User: I have a 65-residue minibinder and its target, the CRISPR system Cms protein Csm2 from Candidatus Bipolaricaulota.

Target: MQRYGQRGQRQTPSLVSDQEIEQIIAGDANKLVEVAERLGQDFAKDGQGVKKLSTSQIRNVFGEVKRLQMKGQFDQQAARELILLKPKLAYQAGRHDETKVPQLAEVLSNAIDRVGSDQRRFEHFVDFFEAILAYHRKHGGK

Starting design: MMSKELKKKLKDFMEAHEEFMKVEKEYKKAVKQGKGEEVKKKLKKADKIQDKKFDKYLELFVEEQ

Co-folded model of the target and the binder:
């Protein structure tokens, strides 16, 4: 019950490290595929008291990300709009905290932090998000 | 560097996504007026169409990687 003050492992273990996220956003395609499959497979299953991911809870954020990509140029306005998806991700995480949505939202929010205003990094972020959802669907996710 | 086929699947998904967003706005308004049930069916249909287009896009995306 007193887990608020636990000093060893203070949080749910991460499925992906900050180093892996940086490698992916910087353009390491092999790491992108490896991690996206790991996450997608995990998110397709119930586990340890949390329910599997339903893509309906995140699909609208994905649609907005693709809308930004389809504009063609990742300018300052698009970079601002991308950052503003972080509160939307946090909202979904809070509403679905009995599912794997918070884990996905944390990964995506950390990845957004590494994009800045760099067009190549934005494209790598989009590839990563797409790959996670593709592998989730591949492993039976809905 | 998307293939023509992948661009078409993406366009199909984005059109269905925009339609879903439009219907979602209609649903929220209808709920405030106590008339949500009929629009809820329309919302479910739009969501199912969006989901099918999303699946087709993702399947081709994976195959082209």
């Amino acid at each position: 019950m007193q887990r608020y003050g636990q000093r060893g492992q203070r949080q749910t273990p991460s499925l992906v490290s900050d180093q892996e996220i940086e490698q992916i956003i910087a353009g390491d395609a092999n790491k992108l595929v490896e991690v996206a499959e790991r996450l997608g497979q995990d998110f397709a299953k119930d586990g340890q008291g949390v329910k599997k991911l339903s893509t309906s809870q995140i699909r609208n954020v994905f649609g907005e990300v693709k809308r930004l990509q389809m504009k063609g140029q990742f300018d300052q306005q698009a970079a601002r709009e991308l950052i503003l998806l972080k509160p939307k991700l946090a909202y979904q995480a809070g509403r679905h905290d009995e599912t794997k949505v918070p884990q996905l939202a944390e990964v995506l929010s950390n990845a957004i932090d590494r994009v800045g205003s760099d067009q190549r990094r934005f494209e790598h972020f989009v590839d990563f998000f797409e790959a996670i959802l593709a592998y989730h669907r591949k492993h039976g996710g809905k | 560097m998307m293939s023509k086929e992948l661009k078409k699947k993406l366009k199909d998904f984005m059109e269905a996504h925009e339609e879903f967003m439009k219907v979602e706005k209609e649903y929220k308004k209808a709920v405030k007026q106590g008339k949500g049930e009929e629009v809820k069916k329309k919302l479910k249909k739009a969501d199912k169409i969006q989901d099918k287009k999303f699946d087709k896009y993702l399947e081709l995306f994976v195959e082209e990687q």

How does the binder sit?

Reply: It lays two helices against a helical surface of the target. On helix 1, L10, F13, M14 and H17 cover the target's R59, N60, F62, G63, K66, R67 and M70. On helix 2, D47, D51 and D55 form salt bridges with target R59 or R137, Q50 and F54 lie against target R59, and Y57, L58, F61 and V62 follow the target's E130 to A134 stretch. The structures and the changes in binding are all computed, and none is measured.

User: The first trial is F54Y. On binder helix 2, F54 rests against target R59, F62 and L133. Does the mutation leave binding intact?

Reply: Yes, and it is predicted to improve it, so this becomes the baseline. The tyrosine keeps target R59 and F62 and trades L133 for T55. Binder Q50 gains a hydrogen bond to target N60, while binder D51 loses its salt bridge to target R137. A hydroxyl may suit this partly polar spot, though several contacts shift at once.

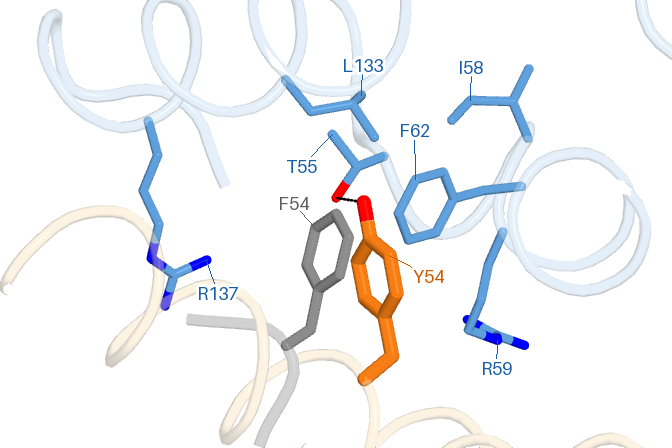
F54Y beside target T55, R59, F62 and L133, with the old side chain gray, the new one orange and the target's residues blue. Throughout, dashed lines are the polar contacts of just the one model drawn; only those that persist from model to model count as bonds in the text.

User: Binder D51 lies against target R59 and forms a salt bridge with it. How would you characterise the impact of D51R on the bound state?

Reply: In the prediction it is about unaltered, and the baseline stays. The arginine still touches target R59, now putting like charges close together. The bridge seems dispensable, perhaps because binder D47 also pairs with that residue.

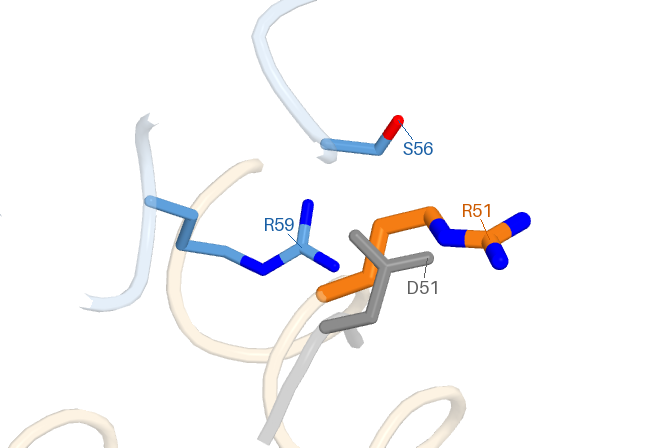
D51R with target S56 and R59.

User: M21, on binder helix 1, only grazes target E64 and K88. Is binding better after M21Q, or not?

Reply: Not. It's predicted to be worse, so M21 stays. The glutamine hydrogen-bonds to target E64, but that bond may not repay the cost of taking polar groups out of water.

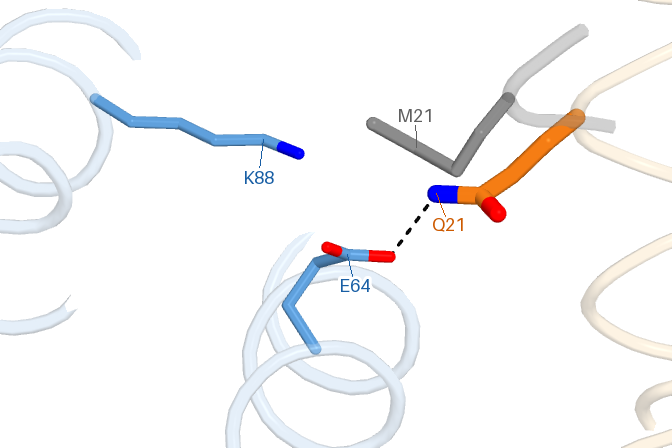
M21Q with target E64 and K88.

User: V62, near the end of binder helix 2, touches target A134. Would ordering V62A give me a better binder than I have now?

Reply: Yes, a better one by prediction, and it is the new baseline. Alanine keeps target A134 and also meets R137. A lone methyl group probably fits more comfortably here, and alanine favors a helix more than branched valine does.

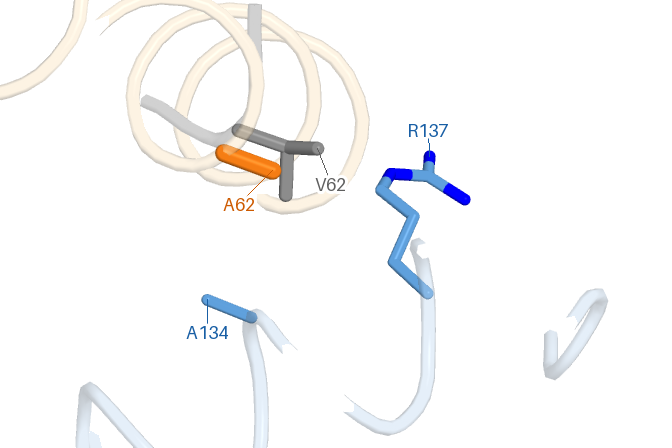
V62A with target A134 and R137.

User: Binder E59, on helix 2, leans on target R137. Verdict on E59Y?

Reply: Detrimental, as modelled, so it is dropped. The tyrosine also leans on target R137, and binder D55 gains a salt bridge to target K142. The contacts don't explain the decline, though a bulky ring may suit this charged edge poorly.

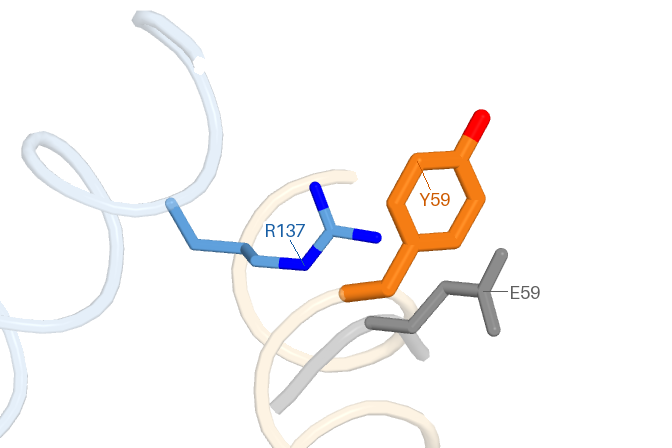
E59Y with target R137.

User: M14, on binder helix 1, lies across target K66, R67 and M70. Tell me whether M14N affects how the binder binds the target.

Reply: It seems to: predicted binding weakens sharply, and M14 stays. Asparagine reaches only target M70. Methionine probably covers the greasy stems of the target's lysine and arginine in a way that a short polar side chain cannot.

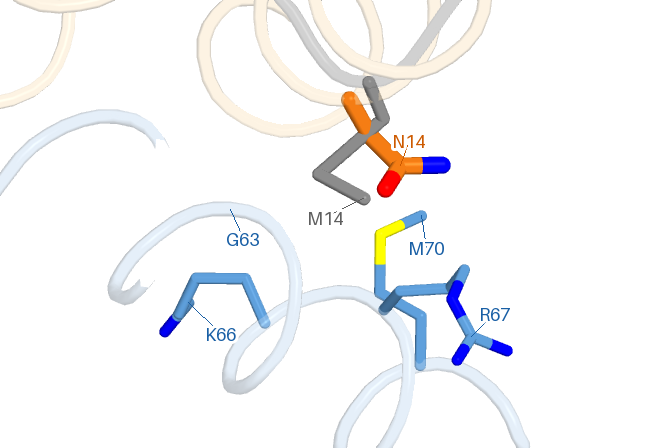
M14N with target K66, R67 and M70.

User: On helix 2, binder D55 forms a salt bridge with target R137. Does D55Y leave binding intact?

Reply: No, it is expected to impair binding, so the baseline holds. The tyrosine hydrogen-bonds to target T55 and to the backbone of target K142, against which it also rests. The salt bridge is gone, and these neutral contacts apparently fail to replace it.

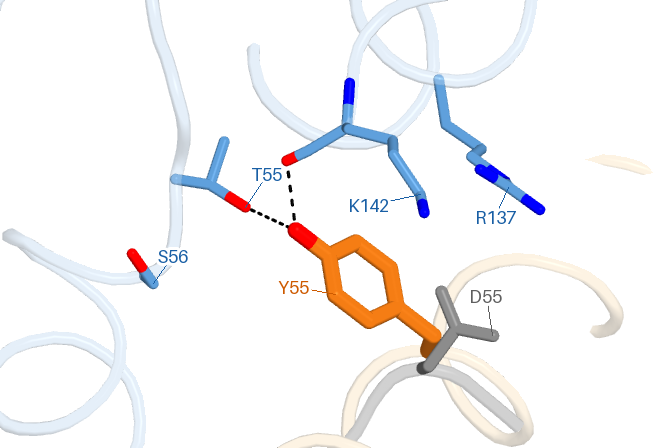
D55Y with target T55, R137 and K142.

User: Binder Y54 now touches target R59 and F62, and binder E59 touches target R137. How would you characterise the impact of Y54F/E59N on the bound state?

Reply: The modelled bound state is stabilised, and both mutations enter the baseline. The restored phenylalanine contacts target T55, R59 and F62, while the asparagine hydrogen-bonds to target R137. That bond may help, but neither mutation is isolated, and tyrosine was favored at 54 earlier, so the credit stays with the pair.

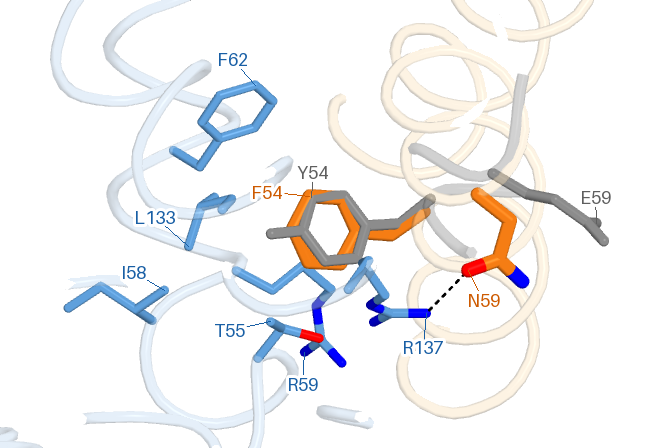
Y54F/E59N with target T55, R59, F62 and R137.

User: E5, early in binder helix 1, has no lasting contact with the target. Is binding better after E5K, or not?

Reply: Not better; the prediction is essentially unchanged, and E5 stays. The lysine finds no partner either, so the charge reversal is probably too distant to matter.

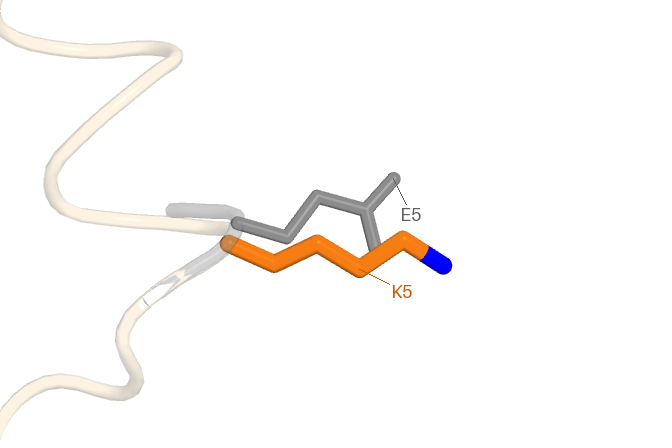
E5K, with no target residue near enough to draw.

User: Binder E63, at the end of helix 2, also makes no regular contact. Would ordering E63A give me a better binder than I have now?

Reply: No, a roughly equivalent one by computation, so the baseline is kept. Alanine stays clear of the target too, which suggests this side chain contributes little.

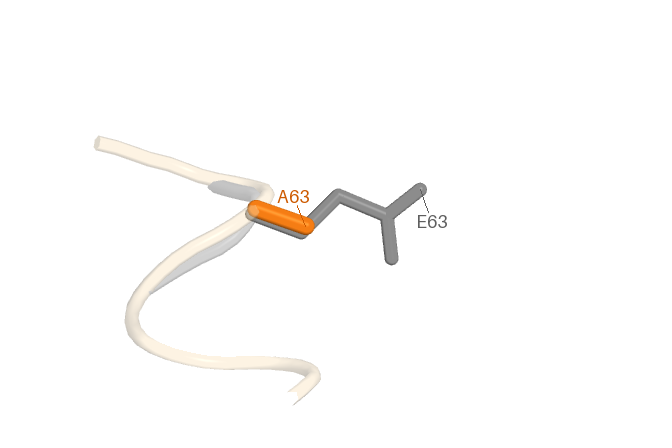
E63A, with no target residue close enough to show.

User: Back to binder M14, which spans target K66, R67 and M70. Verdict on M14R?

Reply: Strongly detrimental in the prediction, and it is not kept. Arginine retains only target M70, and binder H17 loses its packing against target E64. Length alone is evidently not enough. Like asparagine, arginine is polar where a hydrophobic group seems needed, and it brings positive charge to a positive patch.

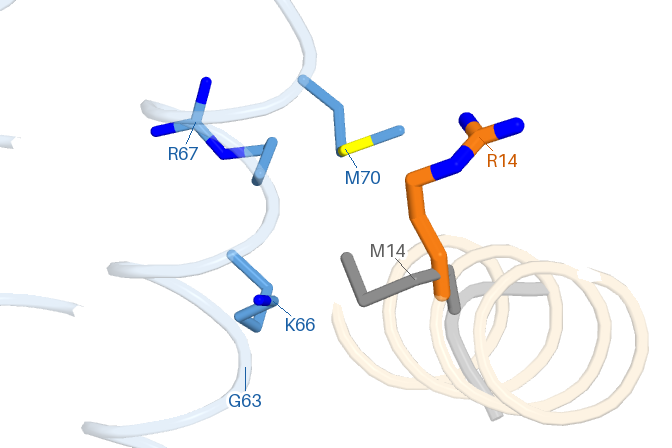
M14R with target K66, R67 and M70.

User: Tell me whether M21H affects how the binder binds the target, given that binder M21 just brushes target E64 and K88.

Reply: It seems to: computed binding weakens, so methionine remains. Histidine hydrogen-bonds to target E64, and binder F20 loses touch with target N60. Glutamine made a bond to the same partner and also fared worse, which suggests a flexible nonpolar residue serves better here.

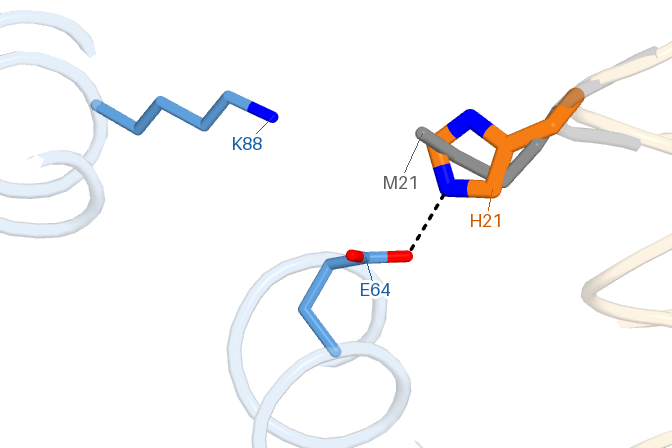
M21H with target E64 and K88.

User: On helix 1, binder H17 sits against target N60, G63 and E64, hydrogen-bonding to both the side chain and backbone of E64. Binder K32 has no consistent contact. Does H17W/K32A leave binding intact?

Reply: No, the pair is predicted to impair it and is dropped. Tryptophan touches the same residues without the hydrogen bonds, binder F20 comes off target N60, and the alanine stays away from the target. The lost bonds are the likeliest cause, though K32A is not tested separately.

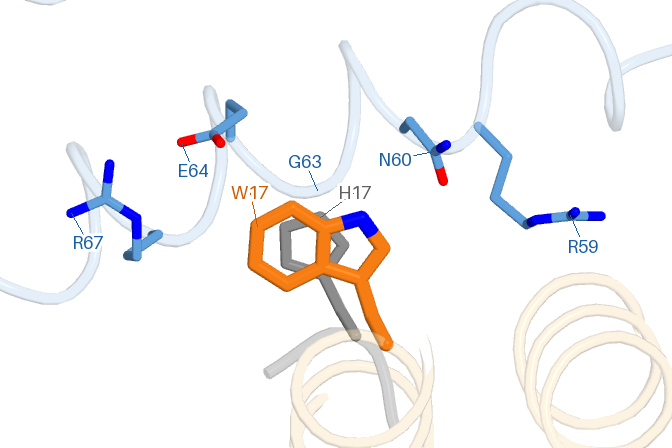
H17W with target N60, G63 and E64.

User: F20, on binder helix 1, rests on target N60. How would you characterise the impact of F20M on the bound state?

Reply: It is computed to be largely unaltered, so F20 stays. The methionine hardly reaches target N60, but binder M21 now lies against that residue, which may compensate.

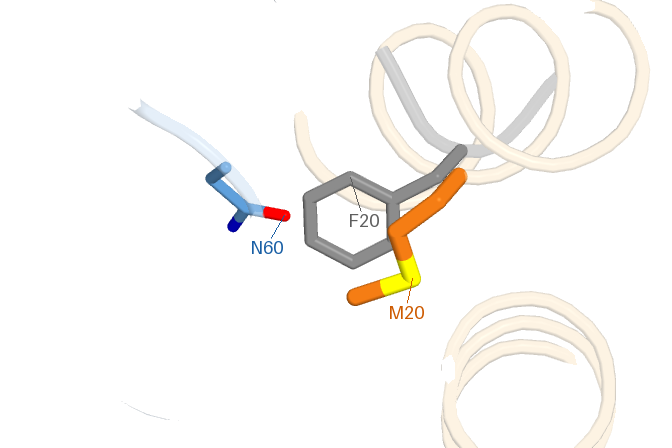
F20M with target N60.

User: Binder A62 sits against target A134. Is binding better after A62G, or not?

Reply: Not. The prediction is worse, and alanine stays. Glycine makes only a glancing contact with target A134 and tends to loosen helices. With valine also behind alanine, a methyl group looks like the best fit of those tried.

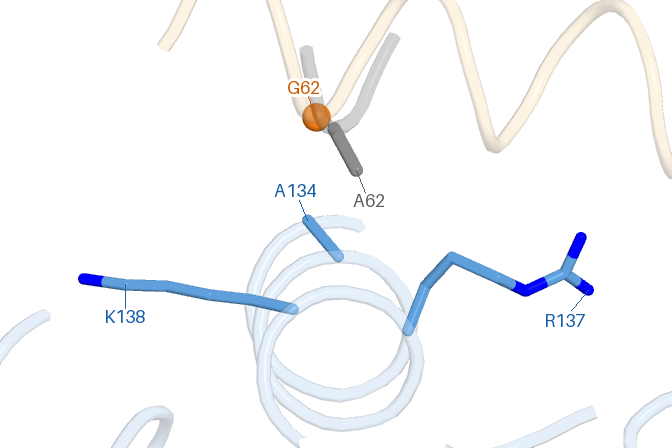
A62G with target A134, R137 and K138.

User: Binder M14 covers target K66, R67 and M70, and binder D55 pairs with target R137. Would ordering M14E/D55E give me a better binder than I have now?

Reply: No, a far worse one by prediction, so neither is kept. Binder E14 only skims target K66, while binder E55 keeps the salt bridge and adds a hydrogen bond to target T55. The other mutations at 14 make lost methionine packing the main suspect, even with a charge that complements the patch, but the pair doesn't prove it.

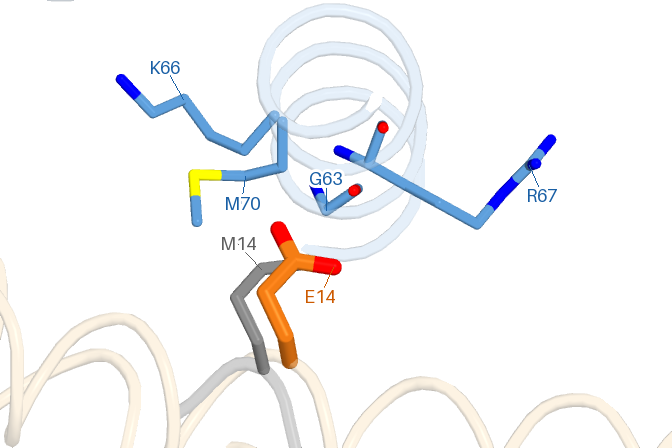
M14E with target K66, R67 and M70.

User: Binder F13 lies on target R59, F62 and G63, and binder F54 on target T55, R59 and F62. Verdict on F13Y/F54I?

Reply: Heavily detrimental, as modelled, and the baseline stands. The tyrosine hydrogen-bonds to the backbone of target R59 and G63 but no longer packs against R59. The isoleucine loses target T55. A buried hydroxyl at 13 or the missing ring at 54 could be responsible, or both.

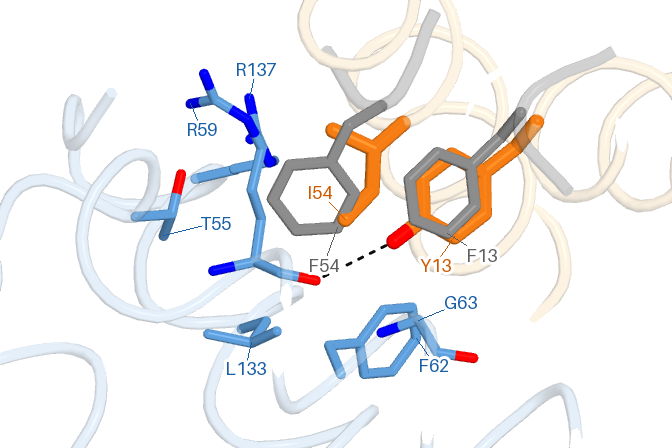
F13Y/F54I with target T55, R59, F62 and G63.

User: Binder L10 touches target K66, and binder F61 touches target E130 and A134. Tell me whether L10E/F61V affects how the binder binds the target.

Reply: It doesn't appear to in the prediction, so the baseline is unchanged. The glutamate stays against target K66 and adds a salt bridge, while the valine keeps target E130 but loses A134. A gain may offset a loss, or both positions may be tolerant.

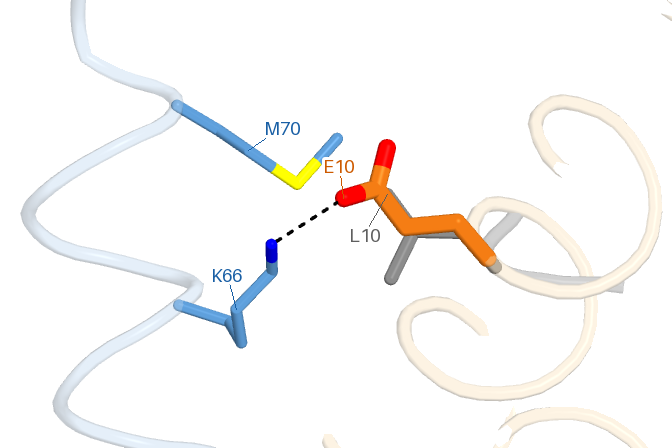
L10E with target K66 and M70.

User: Which design is best overall?

Reply: The baseline reached with Y54F/E59N, which is predicted to bind far better than the start, with a confidently modelled interface. Since position 54 returns to phenylalanine, its net mutations are E59N/V62A.

Final design: MMSKELKKKLKDFMEAHEEFMKVEKEYKKAVKQGKGEEVKKKLKKADKIQDKKFDKYLNLFAEEQ

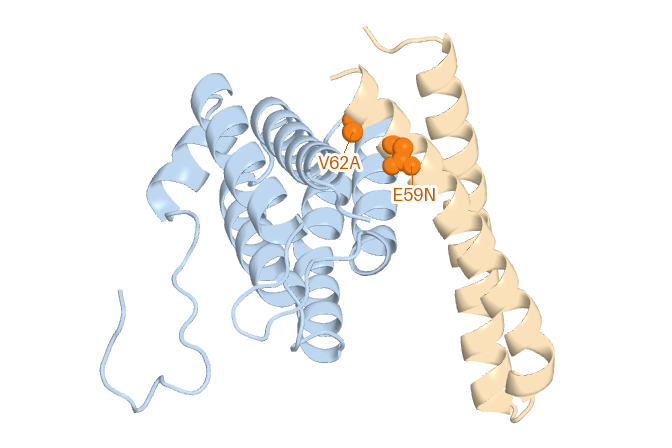
The whole final complex, with the target pale blue, the binder pale orange and the side chains that differ from the start as orange spheres.

User: What does this target want from a binder?

Reply: The predictions favor a hydrophobic center with polar partners around it. The clearest need is methionine at binder 14, across target K66, R67 and M70. Aromatic rings at binder 13 and 54 cover target R59 and F62, with phenylalanine at both in the best design and tyrosine also workable at 54. Histidine at binder 17 supplies hydrogen bonds to target E64.

Near target R137, the favored arrangement is aspartate at binder 55 and asparagine at 59, the latter tested only in a pair. Alanine at binder 62 suits target A134. Binder positions 5, 20, 51 and 63 tolerate the mutations tried, as do 10 and 61 together.

The predictions argue against polar or charged residues at binder 14, glutamine or histidine at 21, tyrosine at 55 or 59, glycine at 62, and the pairs H17W/K32A and F13Y/F54I. An added hydrogen bond is not enough on its own, since several mutations gain one and are still predicted to bind worse.